The binder covers a surface of ribosomal silencing factor RsfS, from a Tissierellia bacterium, where strands and short helices present leucines and aromatic rings, bordered by loops and acidic side chains.

Target sequence: MNSNDIARLMMKKLKERQGEDLLAYDISTASLGADVLVIATGRNTRHASALADELAELGRDSGLTLASREGRASGGWILLDFESIIVNVLDPQNRDYYALERLWKEYPLLDESSQY

The starting design is a 92-residue minibinder that meets this surface with two helices: SRRRERLEELRRREEELRERYQAELEELLEEIRELQAKLKEEGIDPAEREELKKSARSFFRKFVRVASEFAEELQEILEEEEEEEEEEEEEE

Predicted complex (target, then binder):
């Protein structure tokens, strides 16, 4: 299963778990050395942490190595670095403040059928 | 009054916290931009390109960690400020 297929599974899991404002960018040409960047919003800090835990498990079950987990559970922004896929799960305050998707606006969404 | 002095101290701490974290976050963002610019240069051999990508990713991970710490520490100060303001309002 390639990185795009795994990212699509992650997006499906995020939707099942009520994640909001879901985005998956094809960043294979970016400076980060990953193929996909996923951004999701939880309803609050606890929900964002629970979503991140679910994705860490999904990535492991899909054969990815979790190279790094950044951010405190109480800080409202958690990054999971699976090498080929980078996942960001934020609470609403951090999502709005940093507007992370603006850094990646020049890159295409993984599929044009991806939801906003 | 003591309450007003405490509020001034909390706001001073907030300003110092924002200045410190924002300076660090701006520095990290500048490092990321510089690495991205180097990656756009022609003639970079594959090994150097991979090192630059690893560095850019490392800076991005640190940016997220620092931003998360900032948010947590800032929230603690703002909650304390809100409590002091509510107590002042109730003392009429």
């Amino acid at each position: 299963m390639n990185s795009n297929d795994i990212a699509r599974l992650m997006m499906k899991k995020l939707k099942e778990r009520q994640g909001e404002d879901l985005l998956a960018y094809d960043i294979s040409t970016a400076s980060l050395g990953a193929d996909v960047l996923v951004i999701a919003t939880g309803r609050n800090t606890r929900h964002a942490s629970a979503l991140a835990d679910e994705l860490a498990e999904l990535g492991r079950d899909s054969g990815l190595t979790l190279a790094s987990r950044e951010g405190r559970a109480s800080g409202g922004w958690i990054l999971l670095d699976f090498e080929s896929i980078i996942v960001n799960v934020l609470d609403p305050q951090n999502r709005d403040y940093y507007a992370l998707e603006r850094l990646w606006k020049e890159y295409p969404l993984l599929d044009e059928s991806s939801q906003y | 009054s003591r309450r007003r002095e405490r509020l001034e101290e909390l706001r001073r701490r907030e300003e110092e916290l924002r200045e410190r974290y924002q300076a660090e976050l701006e520095e990290l963002l500048e490092e990321i931009r510089e690495l991205q610019a180097k990656l756009k240069e022609e003639g970079i051999d594959p090994a150097e390109r991979e090192e630059l990508k690893k560095s850019a990713r490392s800076f991005f991970r640190k940016f997220v960690r620092v931003a998360s710490e900032f948010a947590e520490e800032l929230q603690e100060i703002l909650e304390e400020e809100e409590e002091e303001e509510e107590e002042e309002e109730e003392e009429e």

All structures and changes in binding described here are computed, not measured. Each trial mutates the baseline, meaning the best binder so far.

## Trial 1: Glu72Gln

Problem: Predict the effect of Glu72Gln on complex formation.

Solution: Complex formation is predicted to be about the same. On binder helix 2, Glu72 forms a salt bridge with target Arg72 and a hydrogen bond with target Ser74. Glutamine only rests against that arginine, suggesting that these polar links add little. The baseline stays.

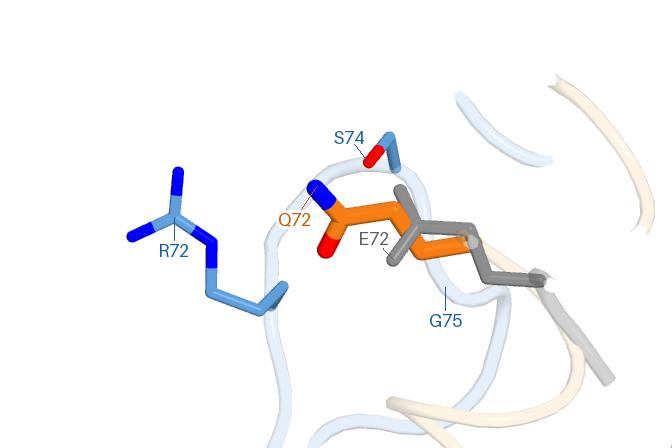
Glu72Gln, with the old side chain gray, the new one orange, and target Arg72, Ser74 and Gly75 blue. Dashes in these pictures mark polar contacts in a single prediction; a bond that most other predictions lack is treated as absent in the text.

## Trial 2: Glu72His

Problem: If we make Glu72His, do we lose predicted affinity?

Solution: No, predicted affinity is kept. Histidine gives up target Ser74 and trades the salt bridge to target Arg72 for a hydrogen bond. Negative charge again seems dispensable here, but without a gain the baseline stands.

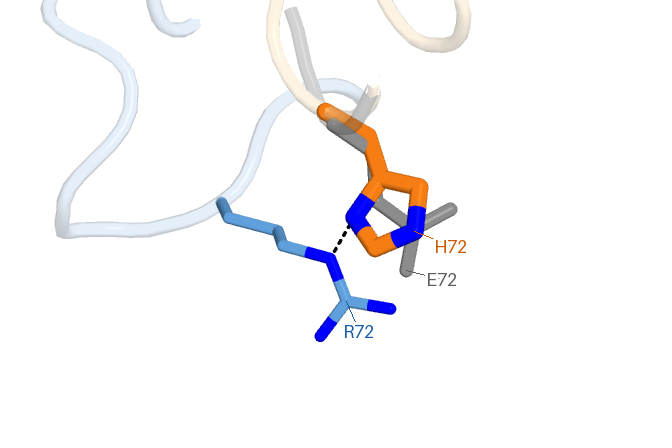
Glu72His beside target Arg72.

## Trial 3: Arg57Gln

Problem: Is Arg57Gln predicted to improve on the baseline?

Solution: No, it is roughly equal, so arginine stays. From helix 2, Arg57 pairs with target Asp81 and hydrogen-bonds to the target backbone at Leu32, Gly33 and Glu83. Glutamine merely touches Leu32, although new contacts elsewhere, including a hydrogen bond from binder Gln22 to target Tyr97, may compensate.

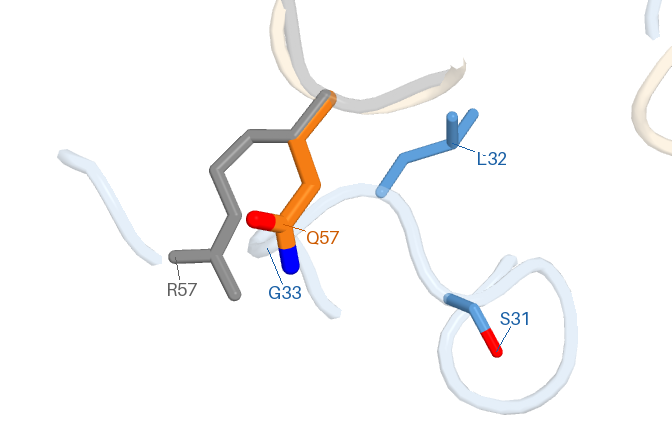
Arg57Gln near target Ser31, Leu32 and Gly33.

## Trial 4: Positions 60, 61, 67 and 68

Problem: Does combining Phe60His, Arg61Met, Ala67Leu and Ser68Ala outperform the baseline in predicted binding?

Solution: No, it underperforms and is dropped. These helix 2 mutations put a polar ring where Phe60 meets target Leu32, Leu79 and Leu100, and remove a charge that pairs with target Asp81. The variant cannot be placed reliably on the target, and no single mutation can be blamed.

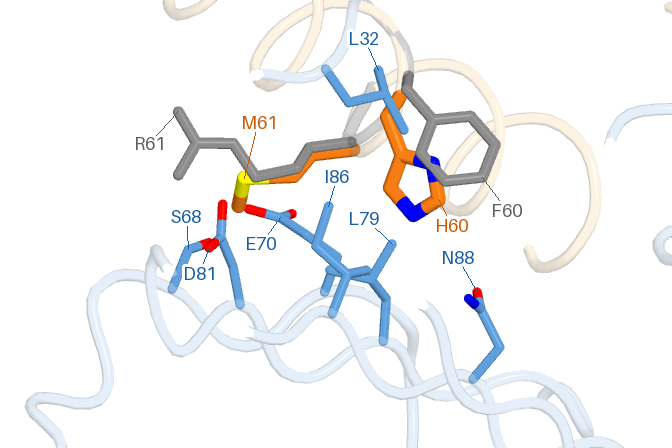
Phe60His and Arg61Met overlaid on the earlier pose, near target Leu32, Glu70, Leu79 and Asp81.

## Trial 5: Arg61Thr

Problem: Would Arg61Thr be expected to give a stronger or weaker binder?

Solution: Neither; predicted binding is comparable. Arg61 lies against target Glu70 and forms a salt bridge with target Asp81, whereas the short threonine makes no lasting contact. That bridge appears expendable, perhaps offset by binder Phe60 now reaching target Leu37 and Trp104. The baseline is unchanged.

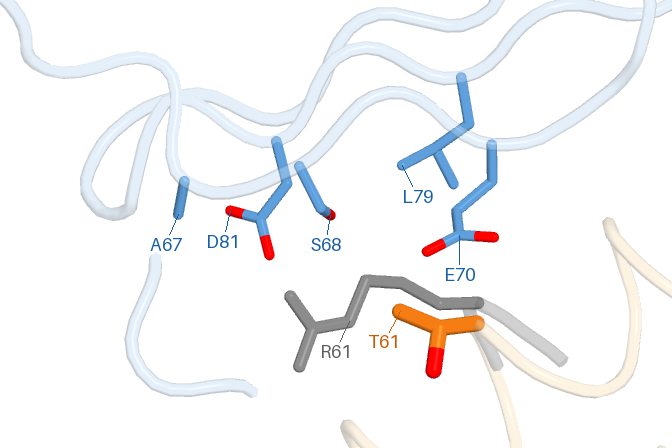
Arg61Thr near target Glu70, Leu79 and Asp81.

## Trial 6: Positions 25, 53, 60 and 75

Problem: Does the variant with Leu25Val, Lys53Met, Phe60Val and Gln75Asn gain or lose predicted affinity?

Solution: It loses predicted affinity and is set aside. In the baseline, Leu25 grazes target Tyr98, Lys53 meets target Gly33, and Gln75 has no regular partner. Shrinking Phe60 among the target's leucines is a plausible cause, but the mutations come together and the bound arrangement is uncertain.

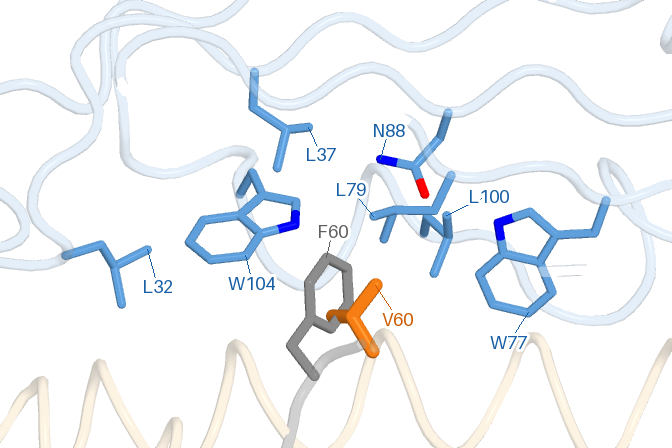
Phe60Val among target Leu32, Trp77, Leu79 and Leu100.

## Trial 7: Phe60Gly

Problem: Predict how Phe60Gly affects complex formation.

Solution: Complex formation is predicted to be disfavoured, so Phe60 stays. No dependable bound structure emerges, but this trial isolates the position. Glycine removes the ring that covers target Leu32, Leu79 and Leu100, probably costing hydrophobic burial, and may also loosen helix 2.

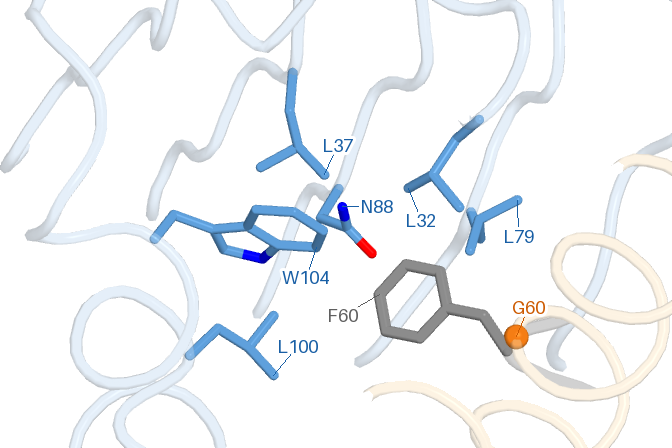
Phe60Gly among target Leu32, Leu37, Leu79 and Leu100.

## Trial 8: Phe63Trp

Problem: If we make Phe63Trp, do we lose predicted affinity?

Solution: No, predicted affinity rises greatly. On helix 2, Phe63 touches only target Trp77, while tryptophan also reaches target Tyr98, Leu100 and Leu103. Its larger ring system probably fills this hydrophobic patch more completely, and binder Leu29 now joins it against Leu103. This becomes the baseline.

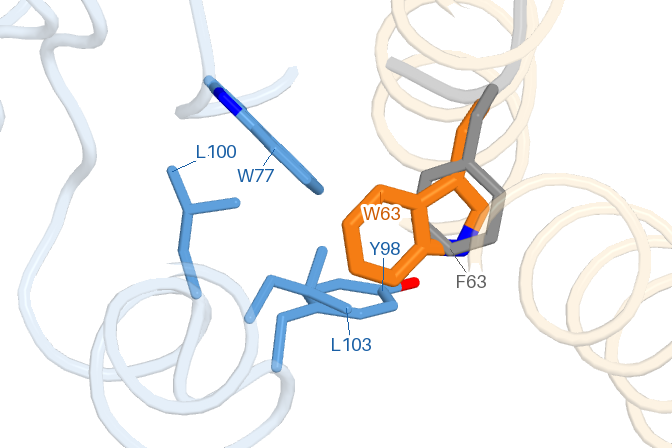
Phe63Trp with target Trp77, Tyr98, Leu100 and Leu103.

## Trial 9: Positions 36, 40, 60 and 67

Problem: Are Gln36Val, Lys40Phe, Phe60Ile and Ala67Ser together predicted to be an improvement?

Solution: No, they are a large step backward and are discarded. On helix 1, valine cannot replace Gln36's hydrogen bond to the backbone of target Leu103, nor phenylalanine Lys40's salt bridge with target Glu106. Helix 2 loses a ring and gains a hydroxyl where Ala67 meets target Trp77 and Tyr98. With no trustworthy placement, the cause remains unresolved.

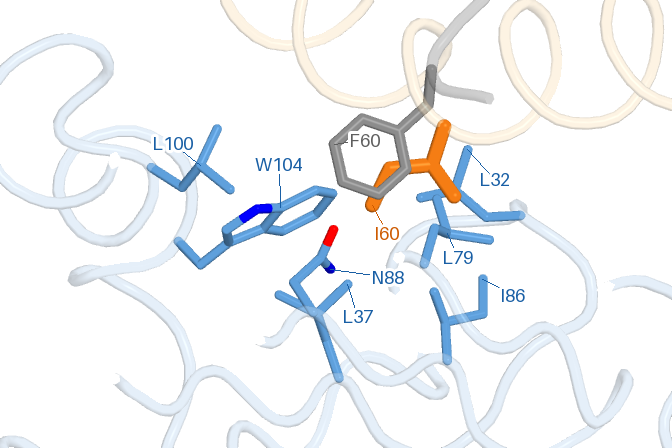
Phe60Ile among target Leu32, Leu37, Leu79 and Leu100.

## Trial 10: Arg61Lys

Problem: Does Arg61Lys outperform the baseline in predicted binding?

Solution: Yes, it is predicted to bind better and becomes the baseline. Lysine keeps arginine's salt bridge with target Asp81 and contact with target Glu70, leaves target Leu79, and adds a hydrogen bond to target Ser68. Although threonine is tolerated here, lysine's compact charged tip may fit this polar cluster especially well.

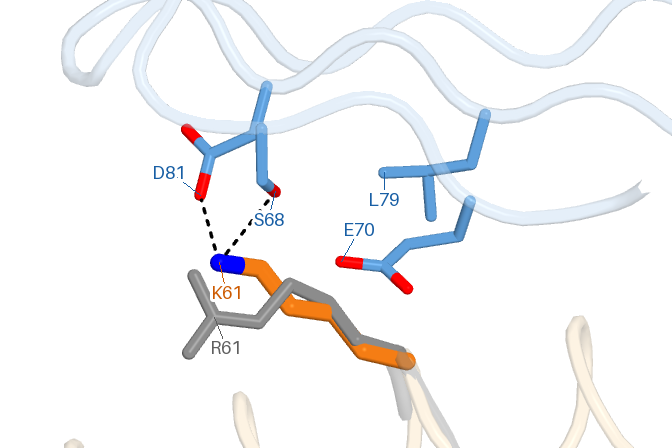
Arg61Lys with target Ser68, Glu70, Leu79 and Asp81.

## Trial 11: Gln75Ile

Problem: Would Gln75Ile make the modelled binding stronger or weaker?

Solution: Neither; modelled binding is much as before, and the baseline holds. Gln75, far along helix 2, makes no consistent contact, and isoleucine only brushes target Ser74. The position seems too peripheral to matter much.

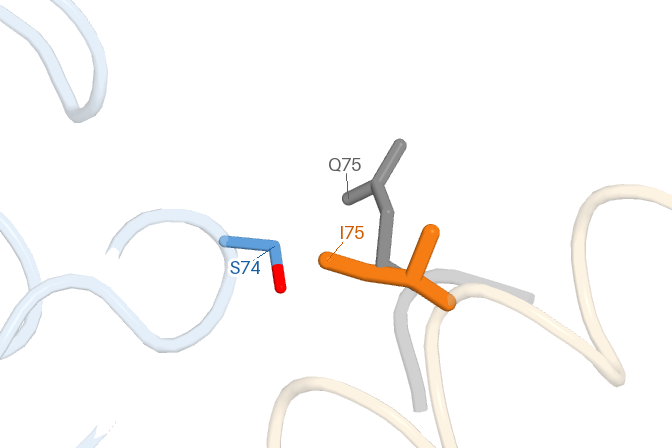
Gln75Ile near target Ser74.

## Trial 12: Positions 39, 56, 60 and 71

Problem: Does combining Leu39Tyr, Ala56Ser, Phe60Tyr and Ala71Gly gain or lose predicted affinity?

Solution: It gains predicted affinity, and all four mutations enter the baseline. On helix 1, Tyr39 keeps leucine's contact with target Ser31 and extends to target Ala30. Ser56 hydrogen-bonds to that same serine, which alanine only skims.

Tyr60 stays against target Leu32 and Leu79, exchanges target Leu37 and Leu100 for Trp104, and hydrogen-bonds to target Asn88. Gly71 has less contact with target Gly75 than alanine does. Hydroxyls finding polar partners may explain the gain, but no mutation is tested alone.

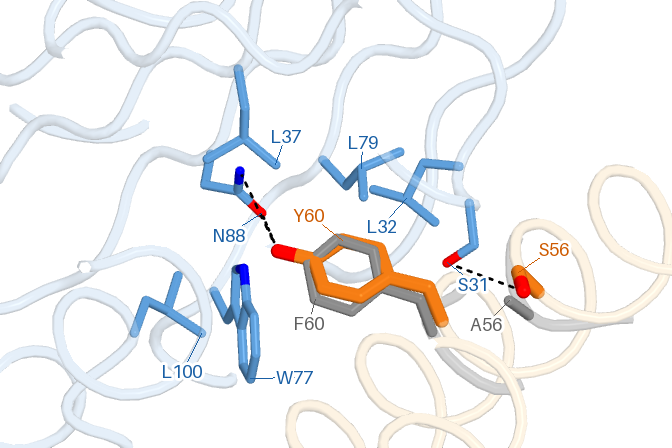
Phe60Tyr and Ala56Ser with target Ser31, Leu32, Leu79 and Asn88.

## Trial 13: Val64Arg

Problem: Predict what Val64Arg does to complex formation.

Solution: Complex formation is predicted to be strongly disfavoured, so valine stays. On helix 2, Val64 nestles against target Glu70, Trp77 and Leu79. Arginine leaves the latter two and pairs with target Asp81, while the binder shifts and loses contacts with target Ala30, Ser31 and Gly33. A new salt bridge apparently cannot repay the disturbed fit.

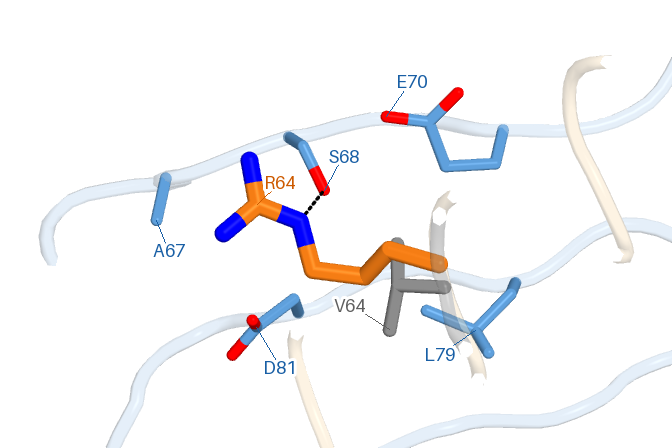
Val64Arg near target Glu70, Leu79 and Asp81.

## Trial 14: Arg33Ile

Problem: If we make Arg33Ile, does predicted affinity fall?

Solution: No, predicted affinity holds about level, and the baseline remains. Both side chains make only glancing contact with target Leu103 from helix 1, which may be why swapping a charged residue for a hydrophobic one matters little.

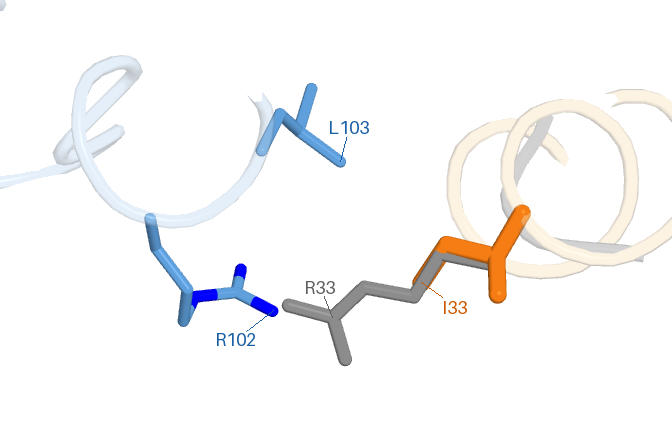
Arg33Ile near target Arg102 and Leu103.

## Trial 15: Positions 56, 57, 63 and 65

Problem: Are Ser56Tyr, Arg57Tyr, Trp63Ile and Arg65Lys together predicted to improve on the baseline?

Solution: No, they are a major setback and are not kept. Tyr56 loses the hydrogen bond to target Ser31, and Tyr57 loses arginine's bonds to the target backbone and Asp81. Ile63 retains only target Trp77, while Lys65 gives up the salt bridge with target Glu70. Polar and hydrophobic losses may both contribute, in unknown shares.

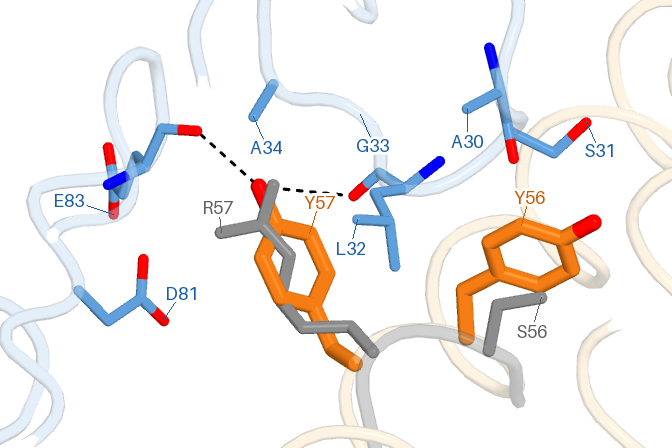
Arg57Tyr and Ser56Tyr near target Ser31, Leu32, Asp81 and Glu83.

## Trial 16: Val64Ala

Problem: Does Val64Ala outperform the baseline in predicted binding?

Solution: No, predicted performance is on par, and valine is retained. Alanine loses target Glu70 but still touches target Trp77 and Leu79. Taken with the arginine result, this suggests that a small nonpolar side chain suffices here.

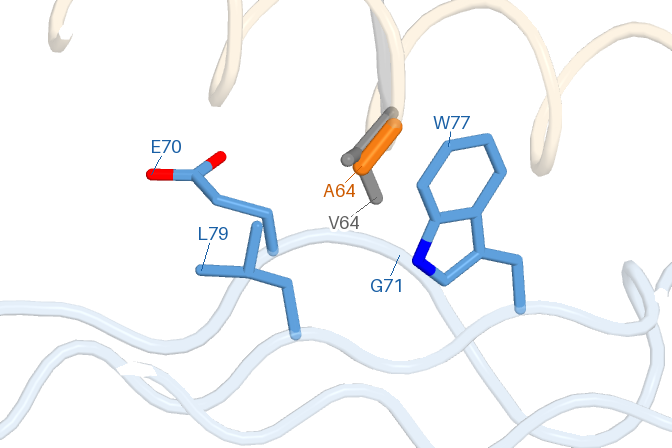
Val64Ala with target Glu70, Trp77 and Leu79.

## Trial 17: Positions 57, 60, 70 and 72

Problem: Would Arg57Met, Tyr60Phe, Phe70Thr and Glu72Leu together be expected to give a stronger or weaker binder?

Solution: The predicted binder is much weaker, so the baseline stands. Met57 touches target Leu32 and Ile86 but lacks arginine's polar network, and Phe60 cannot hydrogen-bond to target Asn88. Thr70 loses a faint contact with target Tyr98, and Leu72 loses the polar links to target Arg72 and Ser74. Earlier single mutations at 57 and 72 are tolerated, so the cost may come from accumulated losses.

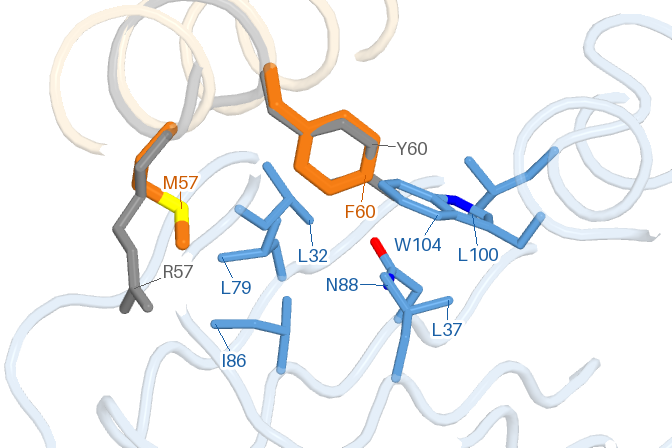
Tyr60Phe and Arg57Met with target Leu32, Leu79, Ile86 and Asn88.

## What this target wants

The best design carries Leu39Tyr, Ala56Ser, Phe60Tyr, Arg61Lys, Phe63Trp and Ala71Gly. Its interface is modelled with confidence, and it is predicted to bind far better than the start.

Final sequence: SRRRERLEELRRREEELRERYQAELEELLEEIRELQAKYKEEGIDPAEREELKKSSRSFYKKWVRVASEFGEELQEILEEEEEEEEEEEEEE

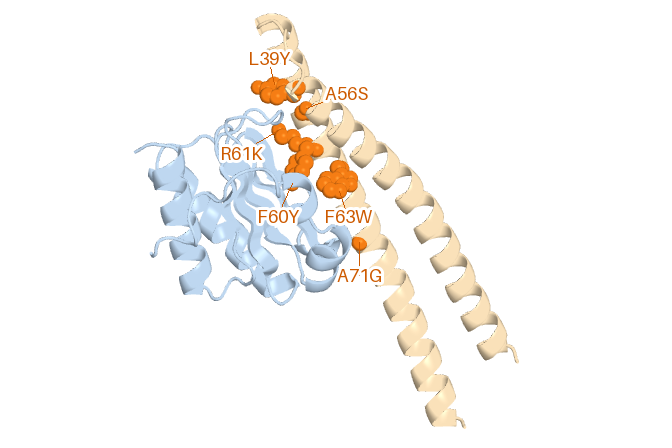
The final complex, with the target pale blue, the binder pale orange, and side chains that differ from the start as orange spheres.

The predictions favour an aromatic core on binder helix 2. Tryptophan at 63, spanning target Trp77, Tyr98, Leu100 and Leu103, gives the clearest single gain. Position 60 suits phenylalanine or tyrosine, the latter also reaching target Asn88, while position 64 suits valine or alanine.

Around this core, they favour lysine at binder position 61, facing target Ser68, Glu70 and Asp81. Binder Tyr39, Ser56 and Arg57 hold the target loop from Ala30 to Gly33, although the first two are supported only as part of a group, and glutamine can replace the third. Binder positions 33, 72 and 75 tolerate the single mutations tried.

The predictions argue against removing the large aromatic ring at 60, placing arginine at 64, or stripping several polar contacts at once.